# Varying an antibody against an Rv0428c-like SH3 domain-containing protein

The target is the histone acetyltransferase Rv0428c-like SH3 domain-containing protein from Actinomycetota.

Target sequence: MNQGLEATFSALIGKRVTIRLHEPEGGFRDIVGHLESPITLRNRHGKLIEFSHDEIALWKEVVEIK

Starting antibody Fv, numbered sequentially along each chain: VH: QVQLVQSGAEVKKPGSSVKVSCKASGGTVLDVILHWVRQAPGQGLEWMGEILPTEDYIDYNQRFKGRVTITADESTSTAYMELSSLRSEDTAVYYCARRPQGKSETGLAIWGQGTLVTVSS VL: DIVMTQTPLSLSVTPGQPASISCRSSQSLKDWKGRDLLHWYLQKPGQSPQLLIYEASKRASGVPDRFSGSGSGTDFTLKISRVEAEDVGVYYCMQEVDWPLTFGQGTKLEIK

Co-folded model of the target and the binder:
């Protein structure tokens, strides 16, 4: 169980993250955007993307240097 | 089948910069992370950083301490890696690499042919 | 950084004999679903690396079945059941569970 990710992502709402997800058919999908809930982020195109913690391969907060 | 074609070999002086290109062809948009990996002569592989152009996402190996800049041009399906303040130890073959799109493989199955950069005084 | 340690660093093998290469990581390479994000590459002389094994045990497309991968967590093995002349090169393991992505030092395989 990913108990820590629920609390962790709740604390990161509003922050930009990168998340690599396993695809059901194999392979990876990468999503990047601002967390709006522990299971959703909004990418730079305005699309709300829902994801499952069980499919996360890796993630991190993206620190913007600009 | 996506292919990655890199720019040609370069000879550079210490203190200068080099910009290596990596063009995707036979393929789709740059919506898959593209990695840069280098290999000094007779040495192992070293990850330099990655870019996801469609999301304006870039990350660098801190070992290069701001000397590396990775960019992409979506309209030409070309990524670039620029290494500044070159030193002789930066002599290496520079590769771009990615995973295949639409396949189950999660490793880096697609590699460019490599670009030799020689730094000599 | 996750340190990847390969042993041996070089080996000479008589054609037709088996070979085994170990890769150990300083941290678990398991993702949240328990999958091992450890990949094996072969770099033949003068070539770019080619993917052999992904996720510890899955053969990449076109890789002969004499190559197999095993292990989990921090301890992984690549095996070649019968070495052929075309298997000469340097073998690398790579982890994809945390940044920066890191490779083992490489294992040079030569024919004796």
């Amino acid at each position: 169980m990913n108990q820590g990710l629920e609390a962790t992502f709740s604390a990161l709402i509003g922050k930009r993250v990168t998340i690599r997800l396993h695809e059901p058919e194999g392979g990876f999908r990468d999503i990047v955007g601002h967390l709006e809930s522990p299971i959703t982020l909004r990418n730079r195109h305005g699309k709300l993307i829902e994801f499952s913690h069980d499919e996360i391969a890796l993630w991190k907060e993206v620190v913007e240097i600009k | 089948q996506v292919q990655l074609v890199q720019s040609g070999a370069e000879v550079k002086k210490p203190g200068s910069s080099v910009k290596v290109s990596c063009k995707a062809s036979g393929g789709t948009v740059l919506d898959v992370i593209l990695h840069w990996v280098r290999q000094a002569p007779g040495q192992g592989l070293e990850w330099m950083g990655e870019i996801l152009p469609t999301e304006d996402y870039i990350d660098y190996n801190q070992r290069f301490k701001g000397r590396v800049t990775i960019t992409a041009d979506e309209s030409t399906s070309t990524a670039y890696m620029e290494l500044s303040s070159l030193r002789s130890e930066d002599t290496a073959v520079y590769y771009c690499a990615r995973r295949p799109q639409g396949k189950s493989e999660t490793g880096l199955a697609i590699w460019g042919q490599g670009t030799l950069v020689t730094v000599s005084s | 950084d996750i340190v990847m340690t390969q042993t041996p660093l070089s080996l000479s093998v008589t054609p037709g004999q088996p070979a085994s290469i170990s890769c150990r990581s300083s941290q678990s390479l398991k993702d949240w679903k328990g999958r091992d994000l450890l990949h094996w590459y072969l770099q033949k002389p003068g070539q770019s690396p080619q993917l052999l094994i992904y996720e510890a045990s899955k053969r990449a497309s076109g890789v002969p079945d004499r190559f197999s991968g095993s292990g989990s967590g921090t301890d992984f093995t690549l095996k070649i059941s019968r070495v052929e002349a075309e298997d000469v090169g340097v073998y690398y393991c790579m982890q994809e569970v945390d940044w920066p992505l890191t490779f083992g030092q490489g294992t040079k395989l030569e024919i004796k």

All structures and binding effects described here are computed predictions, not laboratory measurements.

## Light-chain CDR3 and heavy-chain CDR2

The first candidate, light-chain Trp99→Gly in CDR3, scores far below the starting sequence. The tryptophan rests against target Thr18, Leu58, Trp59 and Lys60, while the glycine variant has no reliably predicted binding arrangement. This position probably needs a side chain that reaches the target, so Trp99 stays.

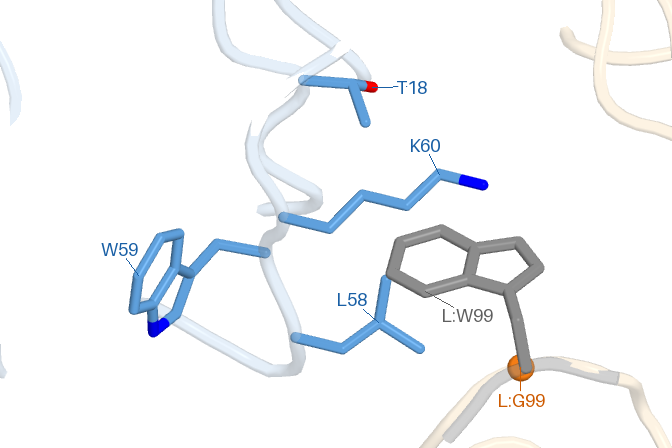
Light-chain Trp99→Gly is overlaid on the parent's pose, with the old side chain in gray, the new residue in orange, and target Thr18, Leu58, Trp59 and Lys60 in blue. Throughout, dashed lines are the polar contacts of just the one model drawn; some don't hold up in repeat predictions, and the text doesn't count them.

In the same loop, light-chain Val97→Trp is predicted to destabilize the complex severely. Valine only grazes target Leu58, and with tryptophan the antibody cannot be placed with confidence. There may be no room for the large ring, and valine is retained.

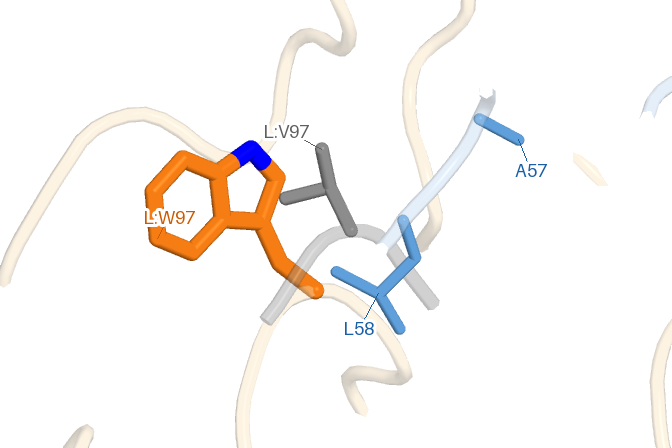
Light-chain Val97→Trp is shown with target Ala57 and Leu58.

Heavy-chain Glu55→Trp, in CDR2, is predicted to be highly damaging and is dropped. Glutamate lies against target Val32 and Asn43 while its backbone hydrogen-bonds to target Arg16. The variant's pose is uncertain, but a bulky ring could plausibly push that backbone away from its partner.

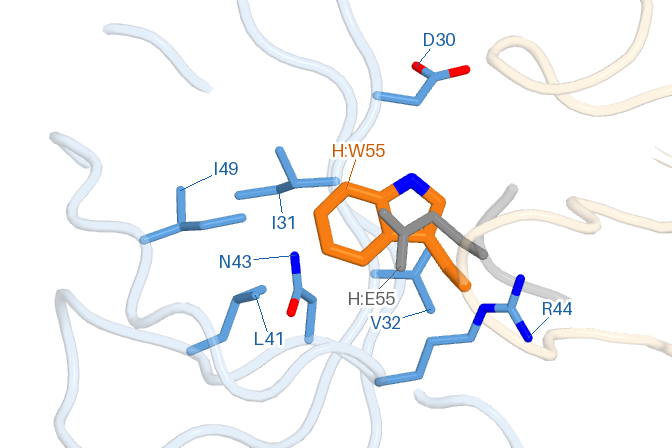
Heavy-chain Glu55→Trp appears among target residues including Val32, Asn43 and Arg44.

Back in light-chain CDR3, Glu96→Gly scores far above the start and becomes the parent sequence for further substitutions. It gives up a salt bridge to target Arg20, leaving just a faint contact with target Leu58. Elsewhere, light-chain Asp31 settles against that leucine, and light-chain Trp32 gains packing and a backbone-to-backbone hydrogen bond with target Ala57 as it leaves Ile56. Light-chain Trp99 loses touch with target Thr18 and Trp59. Removing the glutamate may let light-chain CDR1 sit more snugly, outweighing the lost charge pair.

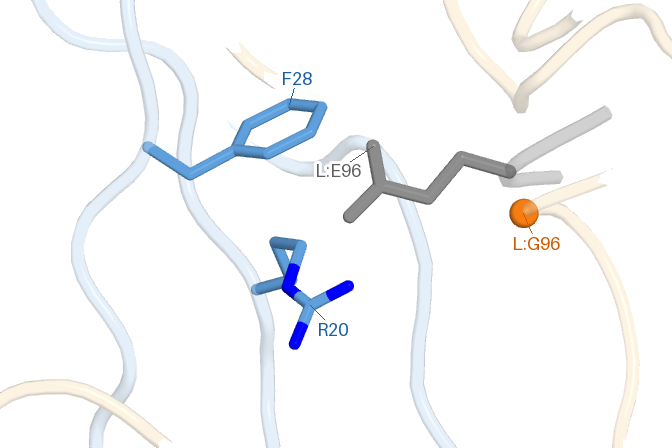
Light-chain Glu96→Gly is shown with target Arg20 and Phe28.

## Light-chain CDR1 and the loops facing target Arg44 and Lys60

Light-chain Trp32→Leu, in CDR1, is predicted to stabilize the complex and is carried forward. Tryptophan touches target Leu5, Ala57 and Trp59, whereas leucine touches Ile56 and Ala57 and keeps the backbone bond to Ala57. Neighboring light-chain Lys33 now reaches target Ile56 too. A smaller hydrophobic side chain seems to fit better where this target strand begins.

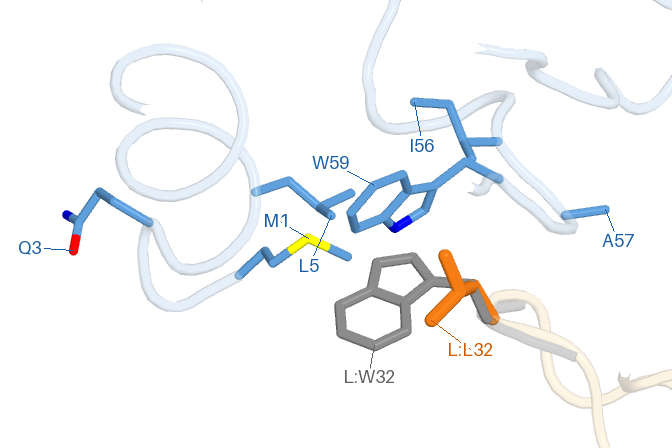
Light-chain Trp32→Leu appears near target Leu5, Ile56, Ala57 and Trp59.

Heavy-chain Thr54→Ser, in CDR2, scores about level with the parent sequence, which keeps its threonine. Both residues hydrogen-bond to target Arg44 and His45 through their backbone, so threonine's extra methyl group probably contributes little.

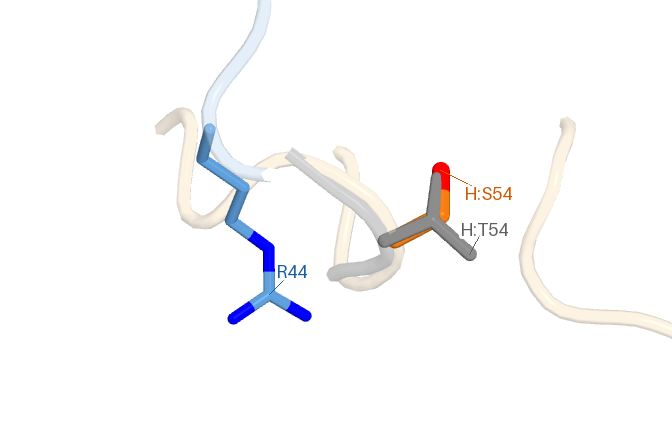
Heavy-chain Thr54→Ser is shown beside target Arg44.

Light-chain Trp99→Glu is predicted to be tolerated, with no clear gain, and is not adopted. A salt bridge to target Lys60 replaces packing against Leu58 and Lys60, while contacts from other loops to target Asp30, Asn43 and Asp54 lapse. Together with the glycine result, though that comes from an earlier parent, this suggests that either a ring or a negative charge can serve by engaging the lysine.

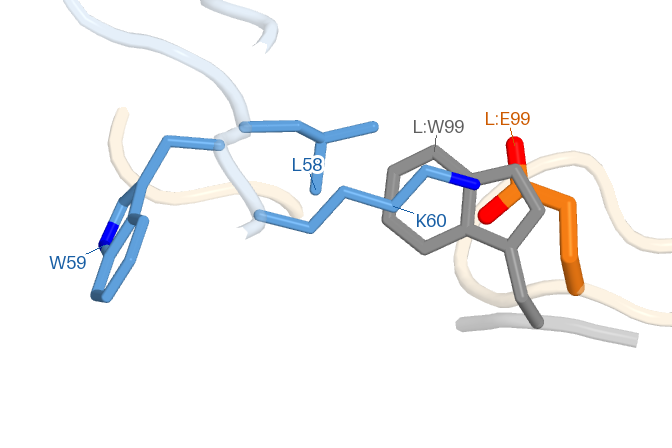
Light-chain Trp99→Glu is shown with target Leu58, Trp59 and Lys60.

The candidate with light-chain Asp31→Ile, in CDR1, scores below the parent sequence and is set aside. Aspartate sits against target Ala57 and Leu58, and isoleucine against His22, Phe28 and Ala57. Its loop gains further contacts with target His22 and Phe28, but light-chain Leu32 leaves target Ile56, and heavy-chain Thr54 and Glu74 lose their bonds to target Arg44. The branched, nonpolar side chain may shift the whole antibody.

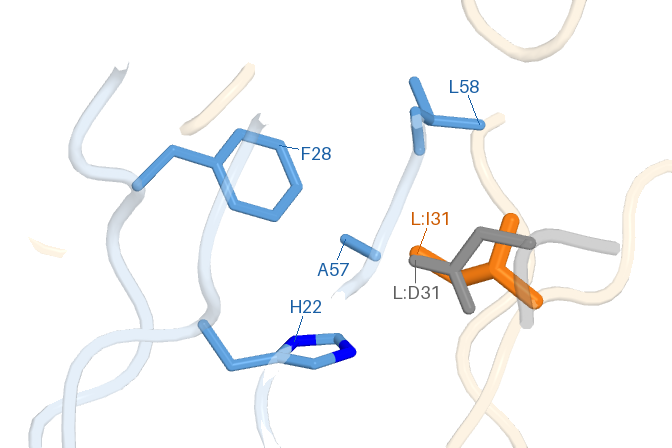
Light-chain Asp31→Ile appears with target His22, Phe28, Ala57 and Leu58.

Light-chain Leu32→Pro is predicted to destabilize the complex, so leucine stays. Proline still touches target Ile56 and Ala57, but the backbone bond to Ala57 disappears. Unlike leucine and tryptophan, proline has no amide hydrogen to donate, a likely cause. New salt bridges form to target Arg20 and Glu55, yet heavy-chain Tyr57 and Arg99 lose their hydrogen bonds to target Lys60 and Phe28, respectively.

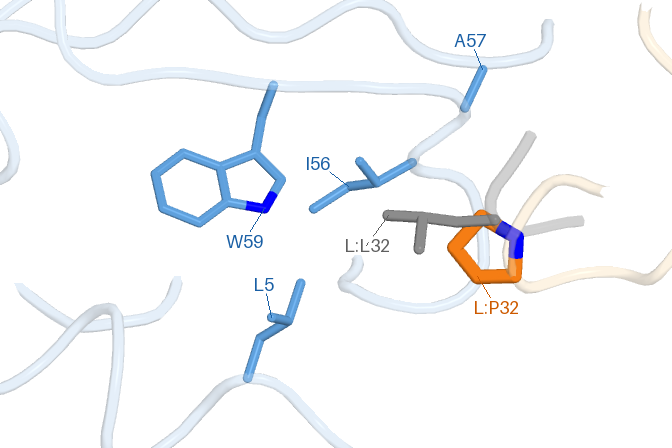
Light-chain Leu32→Pro is shown with target Leu5, Ile56, Ala57 and Trp59.

With light-chain Asp31→Trp, the design scores far below the parent sequence, and aspartate is kept. No dependable pose emerges to show what replaces its packing against target Ala57 and Leu58. Taken with isoleucine, the result suggests that this site prefers a small, polar residue.

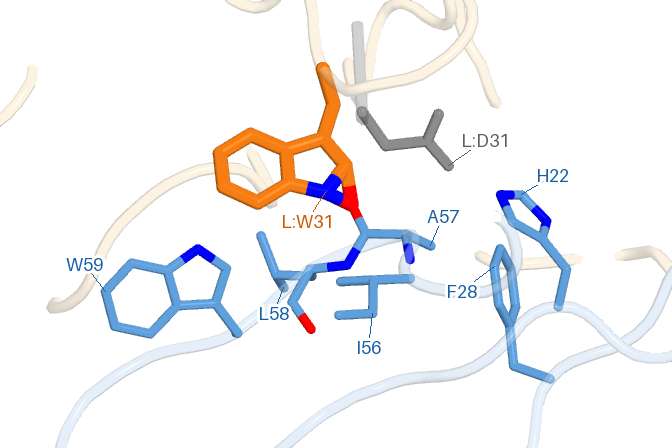
Light-chain Asp31→Trp appears among target residues including His22, Phe28, Ala57 and Leu58.

## The heavy-chain loops and the patch around target His22

Heavy-chain Ile33→Asn, in CDR1, is predicted to be tolerated but brings no advantage, leaving the parent sequence unchanged. Isoleucine leans on target Asp30, whereas asparagine hydrogen-bonds to it, and heavy-chain Glu55 slips off target Asn43. Packing and polar bonding appear to be a roughly even trade here.

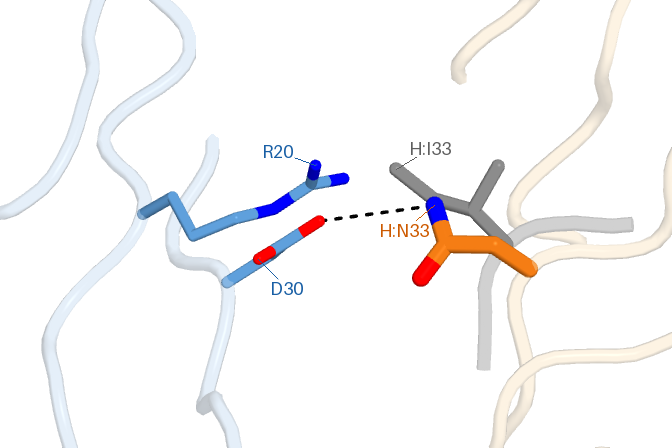
Heavy-chain Ile33→Asn is shown with target Arg20 and Asp30.

In light-chain CDR1, Lys33→Asn scores about the same as the parent sequence and is not carried forward. Both residues touch target His22 and hydrogen-bond to the backbone of target Asp54. Asparagine adds a hydrogen bond to the histidine, which may offset its lost packing against target Asp54 and Ile56.

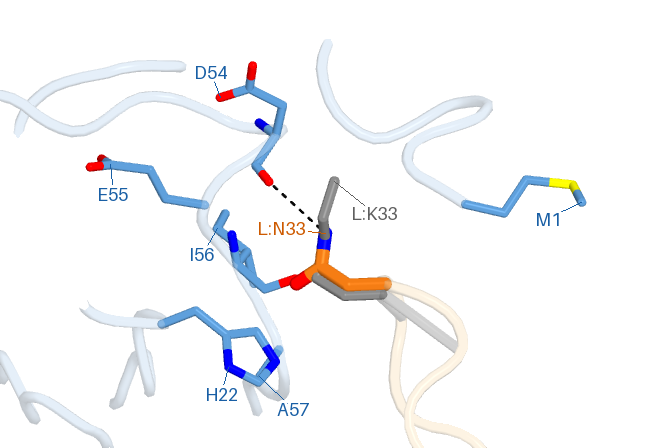
Light-chain Lys33→Asn appears near target His22, Asp54, Glu55 and Ile56.

Heavy-chain Tyr57→Ser, in CDR2, is predicted to be severely damaging. Tyrosine spans target Thr18, Val32, Lys60 and Val62 and hydrogen-bonds to Lys60, while serine reaches only Val32. Adjacent heavy-chain Asp56 also loses its backbone bond to target Arg16. New hydrogen bonds elsewhere apparently cannot replace a broad ring lying across the target's strands, and the tyrosine stays.

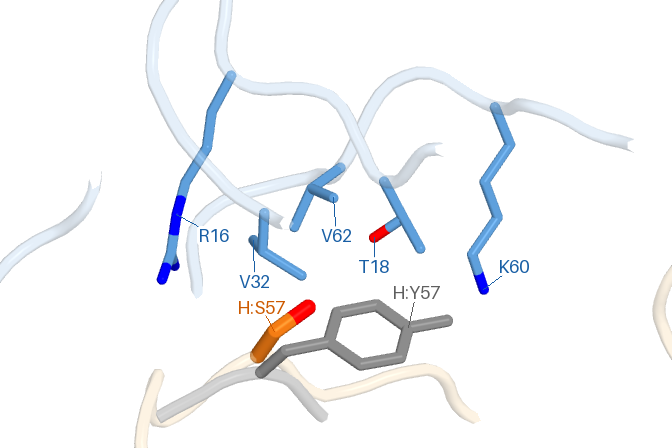
Heavy-chain Tyr57→Ser is shown with target Arg16, Thr18, Val32, Lys60 and Val62.

In heavy-chain CDR3, Ser104→Lys is predicted to be advantageous and joins the parent sequence. Serine rests on target Gly26, and lysine merely brushes Glu25, Gly26 and Gly27. Heavy-chain Glu55 gains a hydrogen bond to the backbone of target Arg44, while heavy-chain Arg99 loses its own to target Phe28. These contacts do not clearly explain the gain, though attraction to negatively charged target Glu25 may help.

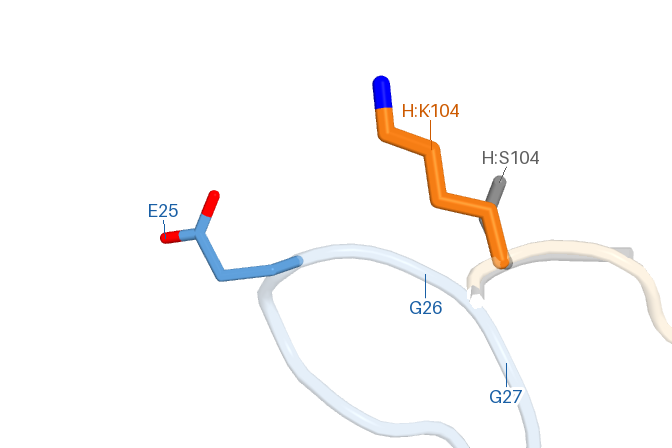
Heavy-chain Ser104→Lys appears beside target Glu25, Gly26 and Gly27.

Light-chain Arg35→Val, in CDR1, scores above the parent sequence and is kept. Arginine both touches and hydrogen-bonds to target His22, and valine preserves only the packing. The contacts leave the gain unexplained, although a short side chain may lose less freedom of movement on binding.

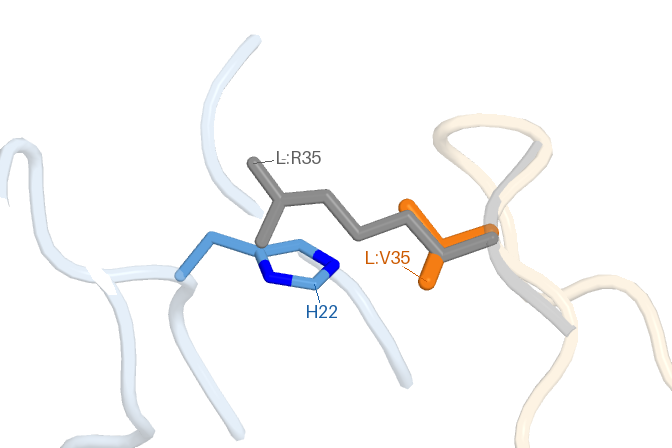
Light-chain Arg35→Val is shown with target His22.

## The interface as a whole

The best design combines light-chain Glu96→Gly, Trp32→Leu and Arg35→Val with heavy-chain Ser104→Lys. It scores far above the start, and its interface is predicted with confidence.

Final sequence: VH: QVQLVQSGAEVKKPGSSVKVSCKASGGTVLDVILHWVRQAPGQGLEWMGEILPTEDYIDYNQRFKGRVTITADESTSTAYMELSSLRSEDTAVYYCARRPQGKKETGLAIWGQGTLVTVSS VL: DIVMTQTPLSLSVTPGQPASISCRSSQSLKDLKGVDLLHWYLQKPGQSPQLLIYEASKRASGVPDRFSGSGSGTDFTLKISRVEAEDVGVYYCMQGVDWPLTFGQGTKLEIK

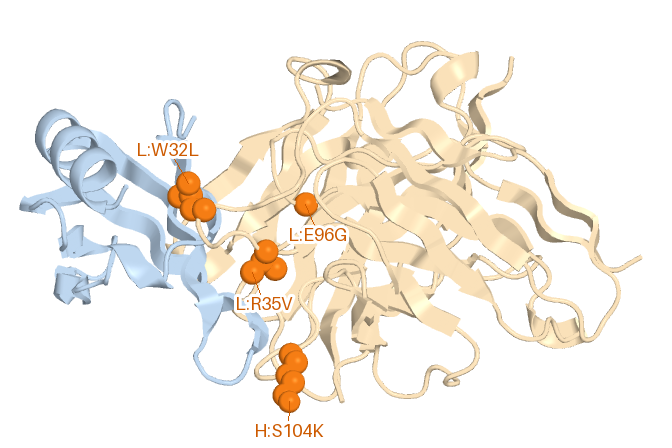
The final complex shows the target in pale blue and the antibody in pale orange, with side chains that differ from the start as orange spheres.

On the heavy chain, the predictions favor a large aromatic residue at position 57, where tyrosine covers target Thr18, Val32, Lys60 and Val62. They also favor glutamate over a bulky ring at position 55, within a stretch whose backbone bonds to target Arg16, Arg44 and His45, and lysine over serine at position 104. Heavy-chain Asp59, Glu74 and Arg99 form modelled salt bridges with target Lys60, Arg44 and Asp30, respectively, though no substitution tests them.

On the light chain, the predictions favor compact residues: aspartate at 31, leucine at 32 with its backbone bonded to target Ala57, valine at 35 against target His22, and glycine at 96. Position 99 appears to need a side chain that engages target Lys60, by packing or by charge.

The substitutions to avoid put tryptophan at light-chain 31 or 97 or heavy-chain 55, put isoleucine at light-chain 31 or proline at 32, or cut heavy-chain Tyr57 or light-chain Trp99 down to a tiny residue. Overall, the predictions seem to reward close fit and intact backbone hydrogen bonds more than the preservation of every salt bridge.